Researcher: The target is a Roadblock/LC7 domain-containing protein from a Thermoplasmatota archaeon.

Target sequence: MMDEFKKVFEGLKKEGVLGLALVDKKGNVIKSDLPSDVHDETFGMMSATIIGASCRANPKLSKGGVERSIVHSKKGNIIISNTSGGLILSVLVDESQDTKALTEKIDKAANEIMKIA

Starting minibinder sequence: SDDEEALLAAARAFVASDDEETNEDIAEEYIKARGVSDDDVDEAADEVEIEVEVSDDDEDDDDEKKYYKFFGKALAYLIAEGVNFIFGNDSN

A model of the two together, with the target as the first chain:
Amino acid sequence: MMDEFKKVFEGLKKEGVLGLALVDKKGNVIKSDLPSDVHDETFGMMSATIIGASCRANPKLSKGGVERSIVHSKKGNIIISNTSGGLILSVLVDESQDTKALTEKIDKAANEIMKIA
Amino acid sequence: SDDEEALLAAARAFVASDDEETNEDIAEEYIKARGVSDDDVDEAADEVEIEVEVSDDDEDDDDEKKYYKFFGKALAYLIAEGVNFIFGNDSN
Repeated sequence: MMDEFKKVFEGLKKEGVLGLALVDKKGNVIKSDLPSDVHDETFGMMSATIIGASCRANPKLSKGGVERSIVHSKKGNIIISNTSGGLILSVLVDESQDTKALTEKIDKAANEIMKIA
Repeated sequence: SDDEEALLAAARAFVASDDEETNEDIAEEYIKARGVSDDDVDEAADEVEIEVEVSDDDEDDDDEKKYYKFFGKALAYLIAEGVNFIFGNDSN
């Protein structure tokens, strides 16, 4: 069951991501594979906070839901994606990564994880 | 750390809330507890940029994917602090 998460994560690691986590909308970490100096609880809670704030920011401007929030920083980026199952797939990436190219692969990874659930 | 615990408490209160105005109040209380100046808040908030991508089953405009500064300054600071904890403080 959780072994498929590891397969998906290893595929994304080959693209150069630093880590990822599957998080619910309350910020609970369901599964993670993150660098040892990244606290799972902090990553999960911040992922839920950021995507939640994005969903609330402009409900009147969008007829659809927020697909993802991308946090850009000098130290790197966080790609936080809603999945079709109501879970959040949050991916930690290096500042050198092309976030647009990664989102397609992250969408495929999210679909694979949802097939397992 | 006490600083990370304070961030987590603010984030938990945020995700428990359904009200946007309450969310900024939570972030402002976090800033007050940290004792940071307005200038430091401005600098930290400017170091992160949040891009929002919207997906729709209907034919919607892709231009809506670029919501950068819809958050209040206090919430942006809280997010920037979380990013710093996630990527780690640079000790070098």

Modeller: All structures and substitution effects here are computed predictions, not measurements.

Researcher: The first round puts N23R, E64R and D90S into the binder. What happens?

Modeller: Binder N23 hydrogen-bonds to target R56, D90 grazes target K75, and E64 has no stable partner. Predicted affinity stays about level. The new arginine sets a positive charge beside R56, binder S17 loses its backbone bond to that residue, and R64 and S90 make no lasting contact. Any repulsion seems tolerable. The starting design remains the parent sequence, which is replaced only when a round improves on it.

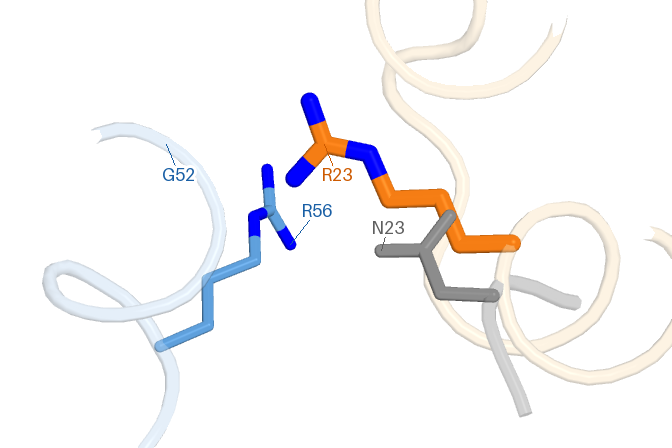
N23R near target G52 and R56, with the old side chain gray, the new one orange and target residues blue. The close-ups each come from a single predicted structure, whose polar contacts are dashed; the text follows the consensus of the predictions, so the two can differ.

Researcher: What about S55K, E64L and D90N?

Modeller: Binder loop residue S55 bonds backbone to backbone with target G65 and rests against target E67. There is little change in predicted affinity. K55 keeps the bond but leaves E67, L64 reaches target K60, and N90 has no partner. A backbone bond can plausibly survive many side-chain changes.

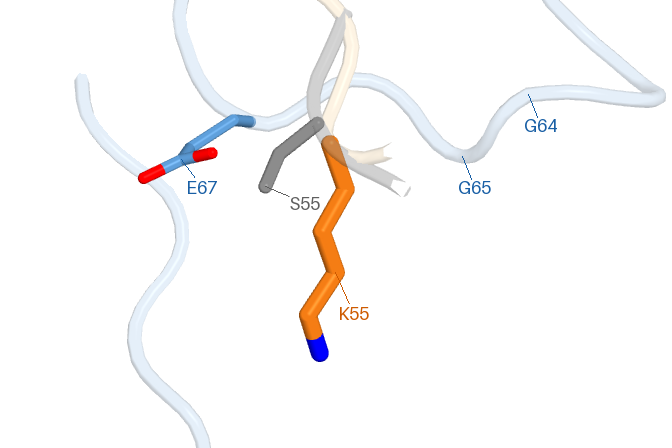
S55K beside target G64, G65 and E67.

Researcher: And E47L, S55Q and E64D? Binder E47, in helix 3, only brushes target H72, S73 and K74.

Modeller: Predicted affinity holds steady. L47 and Q55 keep the old contacts, and D64 forms a salt bridge with target K100. A charge pair from a loop may gain little over interacting with water.

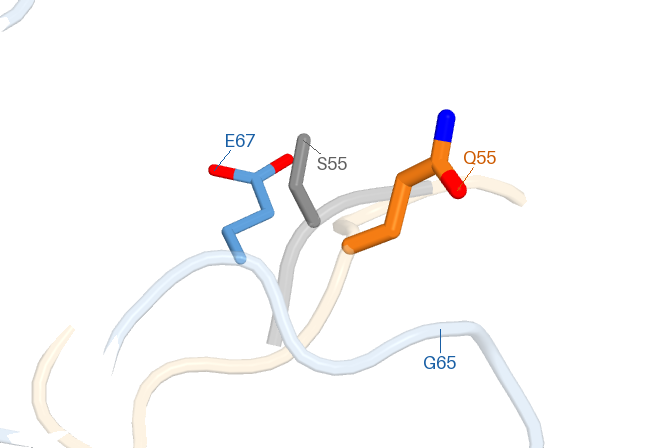
S55Q with target G65 and E67.

Researcher: How do V15D, E53N and V54K fare?

Modeller: In binder helix 1, V15 sits against target K26, M45, A48 and T49. In strand 1, E53 pairs with the backbone of target E67 and R68 and salt-bridges to R68, while V54 meets target G65. Predicted affinity hardly moves. The salt bridge and part of the strand pairing go, but D15 hydrogen-bonds to target T49 and K54 to the backbone of target K60, perhaps compensating.

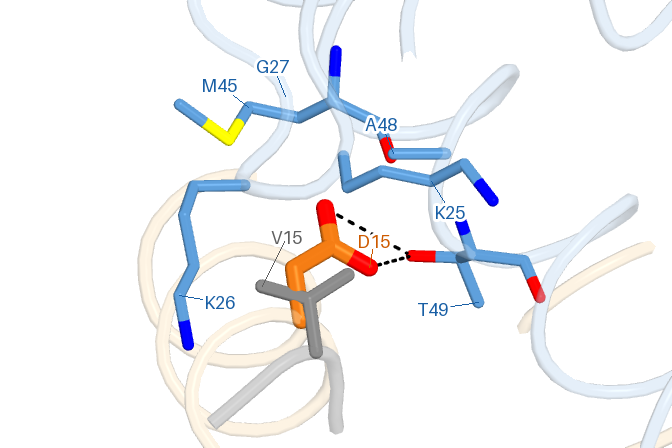
V15D among target K26, M45, A48 and T49.

Researcher: What comes of R12L, F14L and F70N?

Modeller: Binder R12 salt-bridges to target E41 and lies on M45, F14 covers target T49 and A53, and F70 touches target A57. The variant is about equal in predicted affinity. L12 only skims M45, L14 keeps T49, and N70 disengages. The backbone of binder A11 gains a bond to T49, but the contacts don't explain why the losses cost so little.

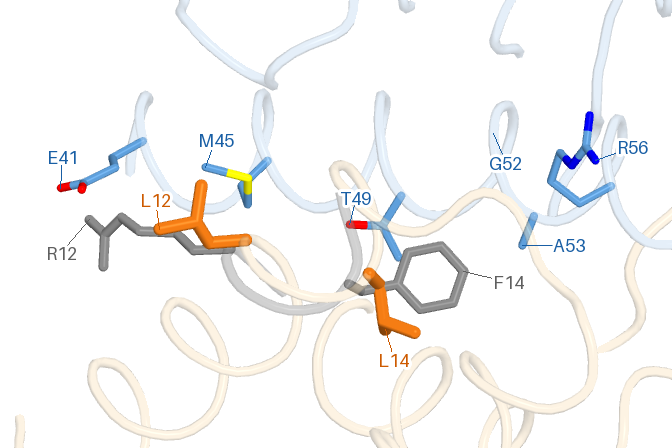
F14L and R12L with target E41, M45, T49 and A53.

Researcher: Next are S55K, D60E and N89D. In the binder's loops, D60 has no partner and N89 lightly touches target K75.

Modeller: Predicted affinity is essentially unchanged. So are the contacts, with K55 still at target G65 and E67, which probably explains the result.

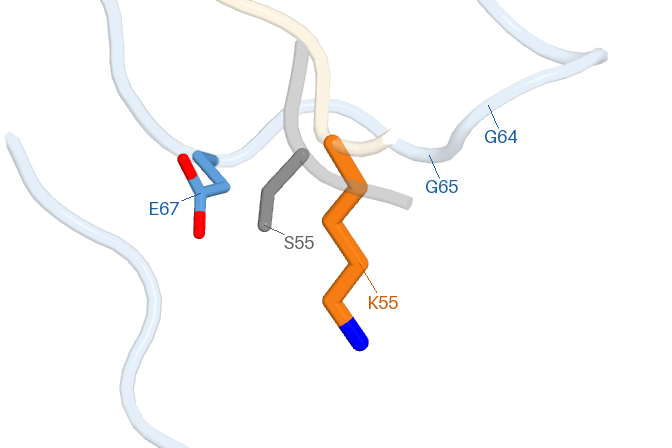
S55K alongside target G64, G65 and E67.

Researcher: What do V15I, G82L and F87I do?

Modeller: In binder helix 4, G82 grazes target M46, while F87 nestles against target K75, G76, N77, I78 and L92. No real shift in predicted affinity follows. L82 reaches target M46 and T49, but the smaller I87 retains only G76 and I78, and I15 leaves T49. Nonpolar contact gained in one place may offset that lost in another.

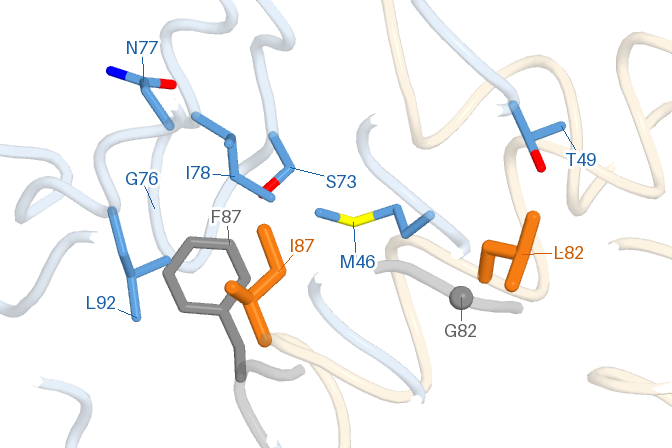
F87I and G82L with target M46, T49, G76, I78 and L92.

Researcher: And L7G, F14Q and E47I?

Modeller: Binder L7 leans on target M46, along the same face of helix 1 that brings F14 to target T49 and A53. Predicted affinity decreases sharply. G7 loses M46, Q14 keeps only T49, and I47 remains peripheral. Glycine may destabilize the helix while uncovering methionine, and glutamine adds polarity to a largely nonpolar patch. Leucine was tolerated at binder positions 14 and 47, so L7G and F14Q are plausible causes, though neither is isolated.

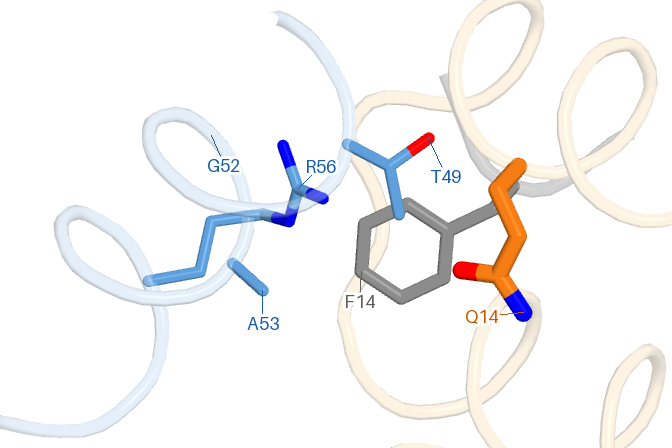
F14Q facing target T49, G52, A53 and R56.

Researcher: How about E20L, S55K and F70P? Binder E20, in helix 2, just reaches target R56.

Modeller: Predicted affinity remains comparable. L20 settles against target R56 and A57, P70 still meets A57, and K55 keeps serine's contacts. The added packing may be too exposed to help.

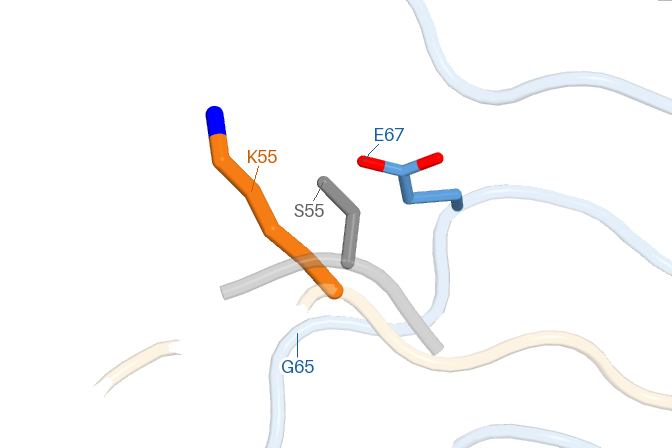
S55K next to target G65 and E67.

Researcher: What happens with I50V, F70P and G72D?

Modeller: Binder I50, in strand 1, loosely contacts the target's own I50, plus S54, I70 and V71. Binder G72 has no partner. This round leaves predicted affinity about where it was. V50 is similarly loose, P70 retains target A57, and D72 stays unengaged, so the interface probably changes too little to matter.

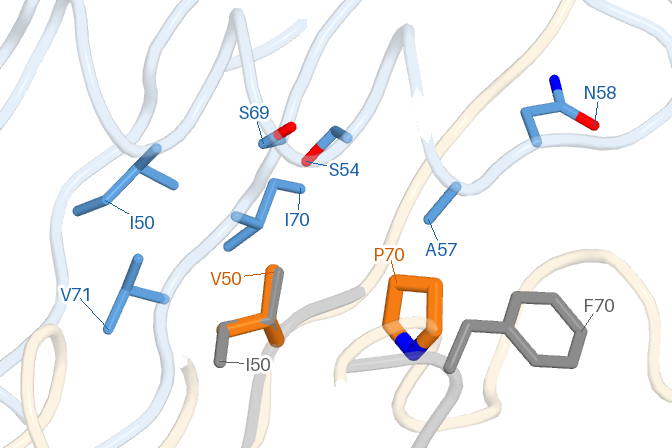
I50V and F70P with target I50, S54, A57, I70 and V71.

Researcher: What about S17A, K66R and K69L?

Modeller: The backbone of binder S17 bonds to target R56, and neither lysine has a lasting target contact. Predicted affinity increases. Binder L69 now lies on target S54 and A57, R66 brushes target I70, K100 and T103, and A17 lacks the R56 bond. Elsewhere, binder E20 gains a salt bridge to target K60, and Y67 a hydrogen bond to target N58. Leucine plausibly covers the small side chains of this target helix better than charged lysine, but its share can't be separated. All three substitutions enter the parent sequence.

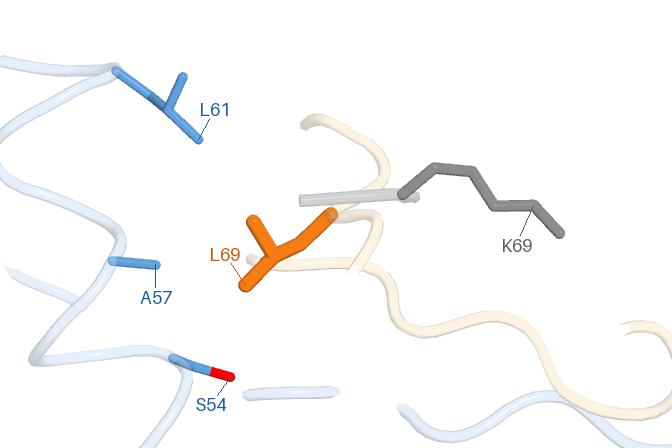
K69L near target S54, A57 and L61.

Researcher: On that parent sequence, what do E47D, V52L and D60T do? Binder V52, in strand 1, touches target V66.

Modeller: They make little difference to predicted affinity. L52 trades V66 for target S54 and S69, apparently an even exchange. D47 stays at the margin and T60 has no partner.

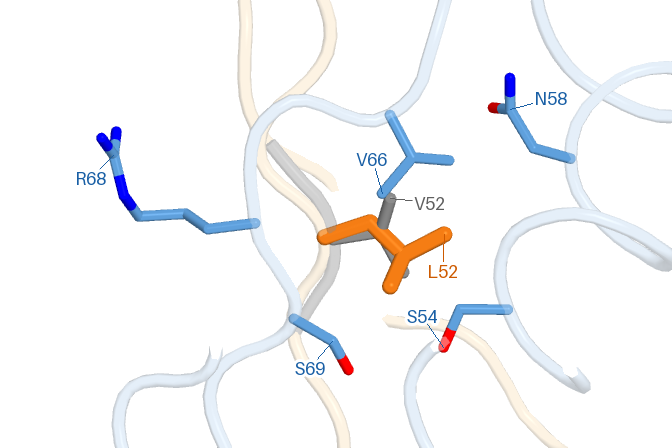
V52L among target S54, V66 and S69.

Researcher: And E4R, F14W and E64Y?

Modeller: Binder E4 hydrogen-bonds to target H39 and T42, F14 still covers target T49 and A53, and E64 is unengaged. The result is an increase in predicted affinity. R4 rests on H39 and keeps the T42 bond, W14 lies over target G52 and A53, and Y64 finds no partner. Binder A17 and N23 both bond to target R56. A broad indole ring may suit the flat surface that glycine leaves on a helix, although R4 could also contribute. The parent sequence takes all three substitutions.

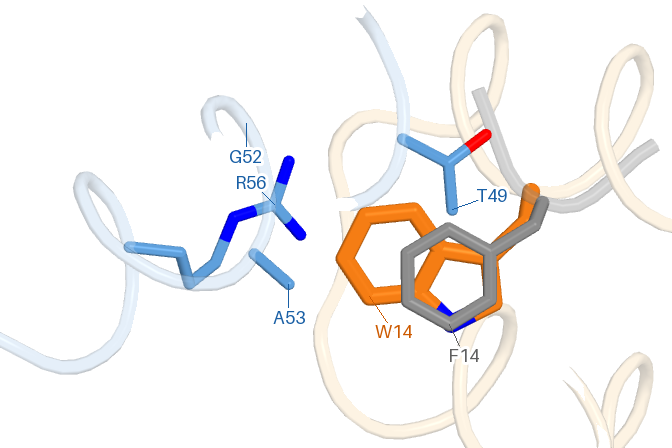
F14W facing target T49, G52, A53 and R56.

Researcher: What follows from E51L, V52I and N84D?

Modeller: Binder E51 pairs with the backbone of target I70 and hydrogen-bonds to H72, V52 meets target V66, and N84 skims target K75. Predicted affinity is much the same. L51 preserves the pairing and lies against H72, I52 adds target S54 and N58, and D84 loses touch. Binder I50 loses its packing, which may cancel the gains.

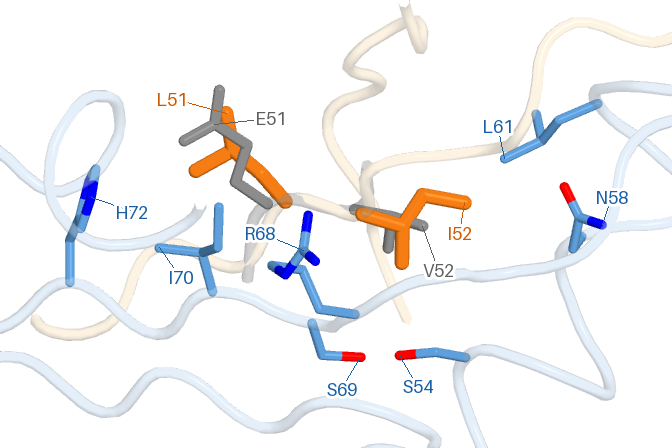
V52I and E51L with target S54, N58, I70 and H72.

Researcher: How do D18N, N23D and V54L fare?

Modeller: Binder D18 grazes target R56, N23 hydrogen-bonds to it, and V54 fits against the target loop at S62, G64, G65 and V66. Here predicted affinity decreases. N18 bonds to R56 and D23 salt-bridges to it, but L54 leaves its loop contacts for target L61. Binder A17 also loses R56, and E20 loses target K60. These losses may together outweigh the new bonds. V54K was tolerated earlier, though in a parent sequence where valine engaged less of that loop.

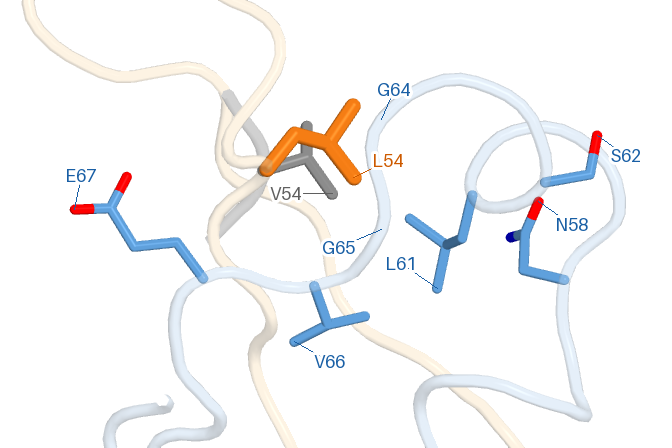
V54L beside target L61, S62, G64, G65 and V66.

Researcher: What about V15D, E51V and F71K?

Modeller: Binder V15 now touches target K26, M45 and T49, E51 bonds to target I70 and H72, and F71 rests on target A53. Predicted affinity decreases with this set. D15 keeps M45 and gains a backbone bond to target R56, V51 loses H72, and K71 merely brushes target A57. Binder W14 also slips off target G52. Charges may disturb this nonpolar face. When V15D was tolerated before, it had hydrogen bonds to T49 that are absent here, but the accompanying substitutions also differ.

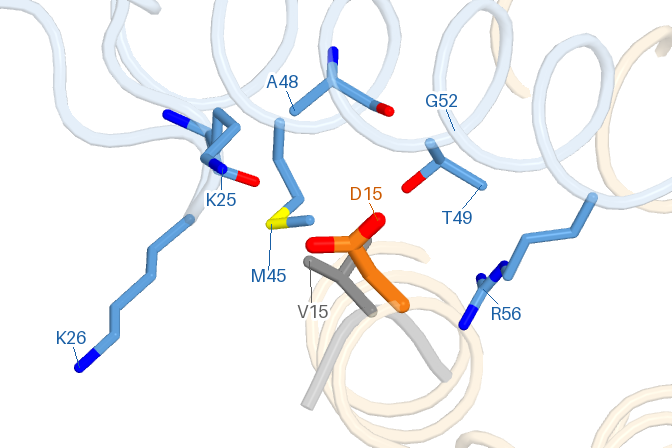
V15D with target K26, M45, T49 and R56.

Researcher: And E53D, S55K and F71L? Binder E53 still salt-bridges to target R68, with S55 at target G65 and E67.

Modeller: Predicted affinity shows no clear change. D53 preserves the salt bridge and strand pairing, and K55 keeps its backbone bond. L71 only grazes target A53, suggesting that close aromatic contact there is dispensable.

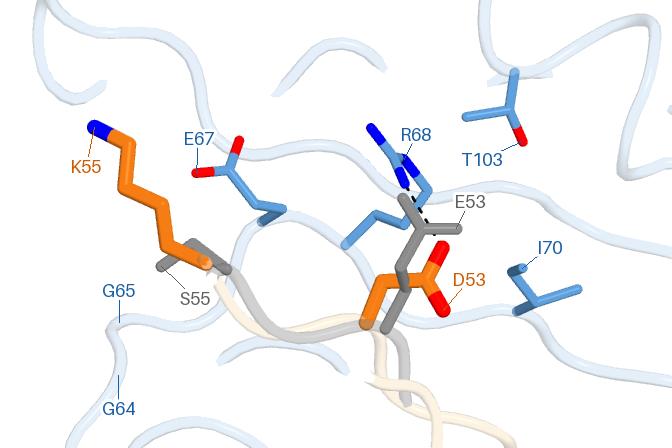
E53D and S55K near target G65, E67 and R68.

Researcher: What do N23Q, S55K and R66K give?

Modeller: Binder R66 lies against target I70 and hydrogen-bonds to T99, while N23 bonds to target R56. Predicted affinity stays close to that of the parent sequence. K66 gives up arginine's contacts and sits near the like-charged target K100. Q23 keeps the R56 bond and adds packing, possibly compensating, and K55 retains target G65.

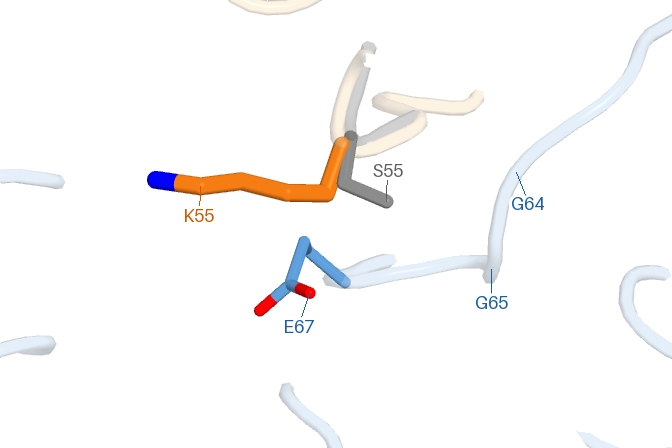
S55K with target G64, G65 and E67.

Researcher: How about N23Q, I50V and E53D? Binder I50 now rests against target I50 and V71.

Modeller: Predicted affinity is roughly unaltered. The shorter V50 loosens that contact, while Q23 holds target R56 and D53 holds target E67 and R68. These conservative substitutions seem to preserve enough of the interface.

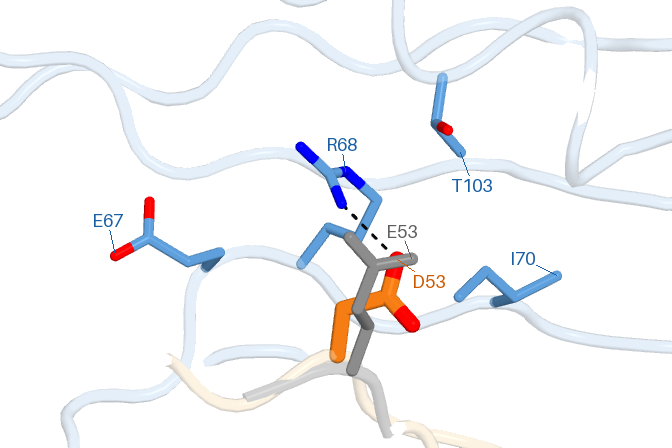
E53D beside target E67, R68 and I70.

Researcher: Which design is best overall?

Modeller: The one carrying S17A, K66R and K69L together with E4R, F14W and E64Y. Its predicted affinity is higher than the starting design's, and its interface is modelled with confidence.

Final sequence: SDDREALLAAARAWVAADDEETNEDIAEEYIKARGVSDDDVDEAADEVEIEVEVSDDDEDDDDYKRYYLFFGKALAYLIAEGVNFIFGNDSN

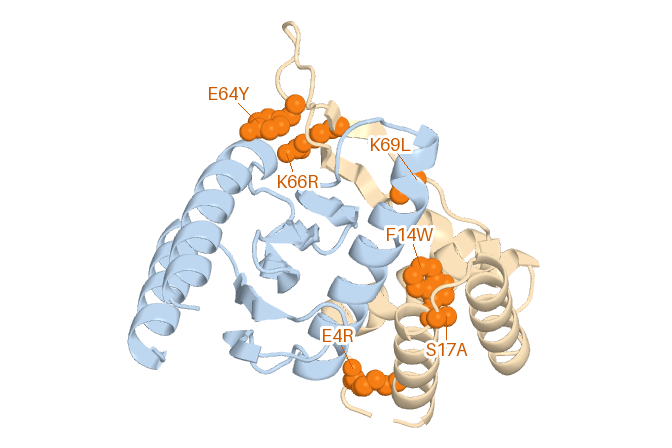
The final complex, with the target pale blue, the binder pale orange and side chains that differ from the start as orange spheres.

Researcher: What does this target want from a binder?

Modeller: The predictions favor nonpolar cover along the target's helical face. Binder L7, L8, A11 and V15 gather around target M45, M46 and T49, while I79, I86 and F87 extend the cover to target I50, F43, I78 and L92. The improved designs add leucine at binder position 69, over target S54 and A57, and tryptophan at 14, over target G52 and A53, although each arrived with other substitutions.

They also favor backbone pairing from binder positions 49, 51, 53 and 55 to the target's edge between G65 and H72. Side chains at binder 51, 53 and 55 can vary, whereas compact valine looks safest at 54. Around the rim, the best design offers polar partners: binder R4 for target T42, R12 for target E41, E20 for target K60 and N23 for target R56.

The substitutions to treat warily come from the combinations that lower predicted affinity: glycine at binder 7 with glutamine at 14, charges at both 15 and 71, and leucine at 54 alongside changes around target R56. An extra salt bridge or nonpolar contact does not reliably increase predicted affinity.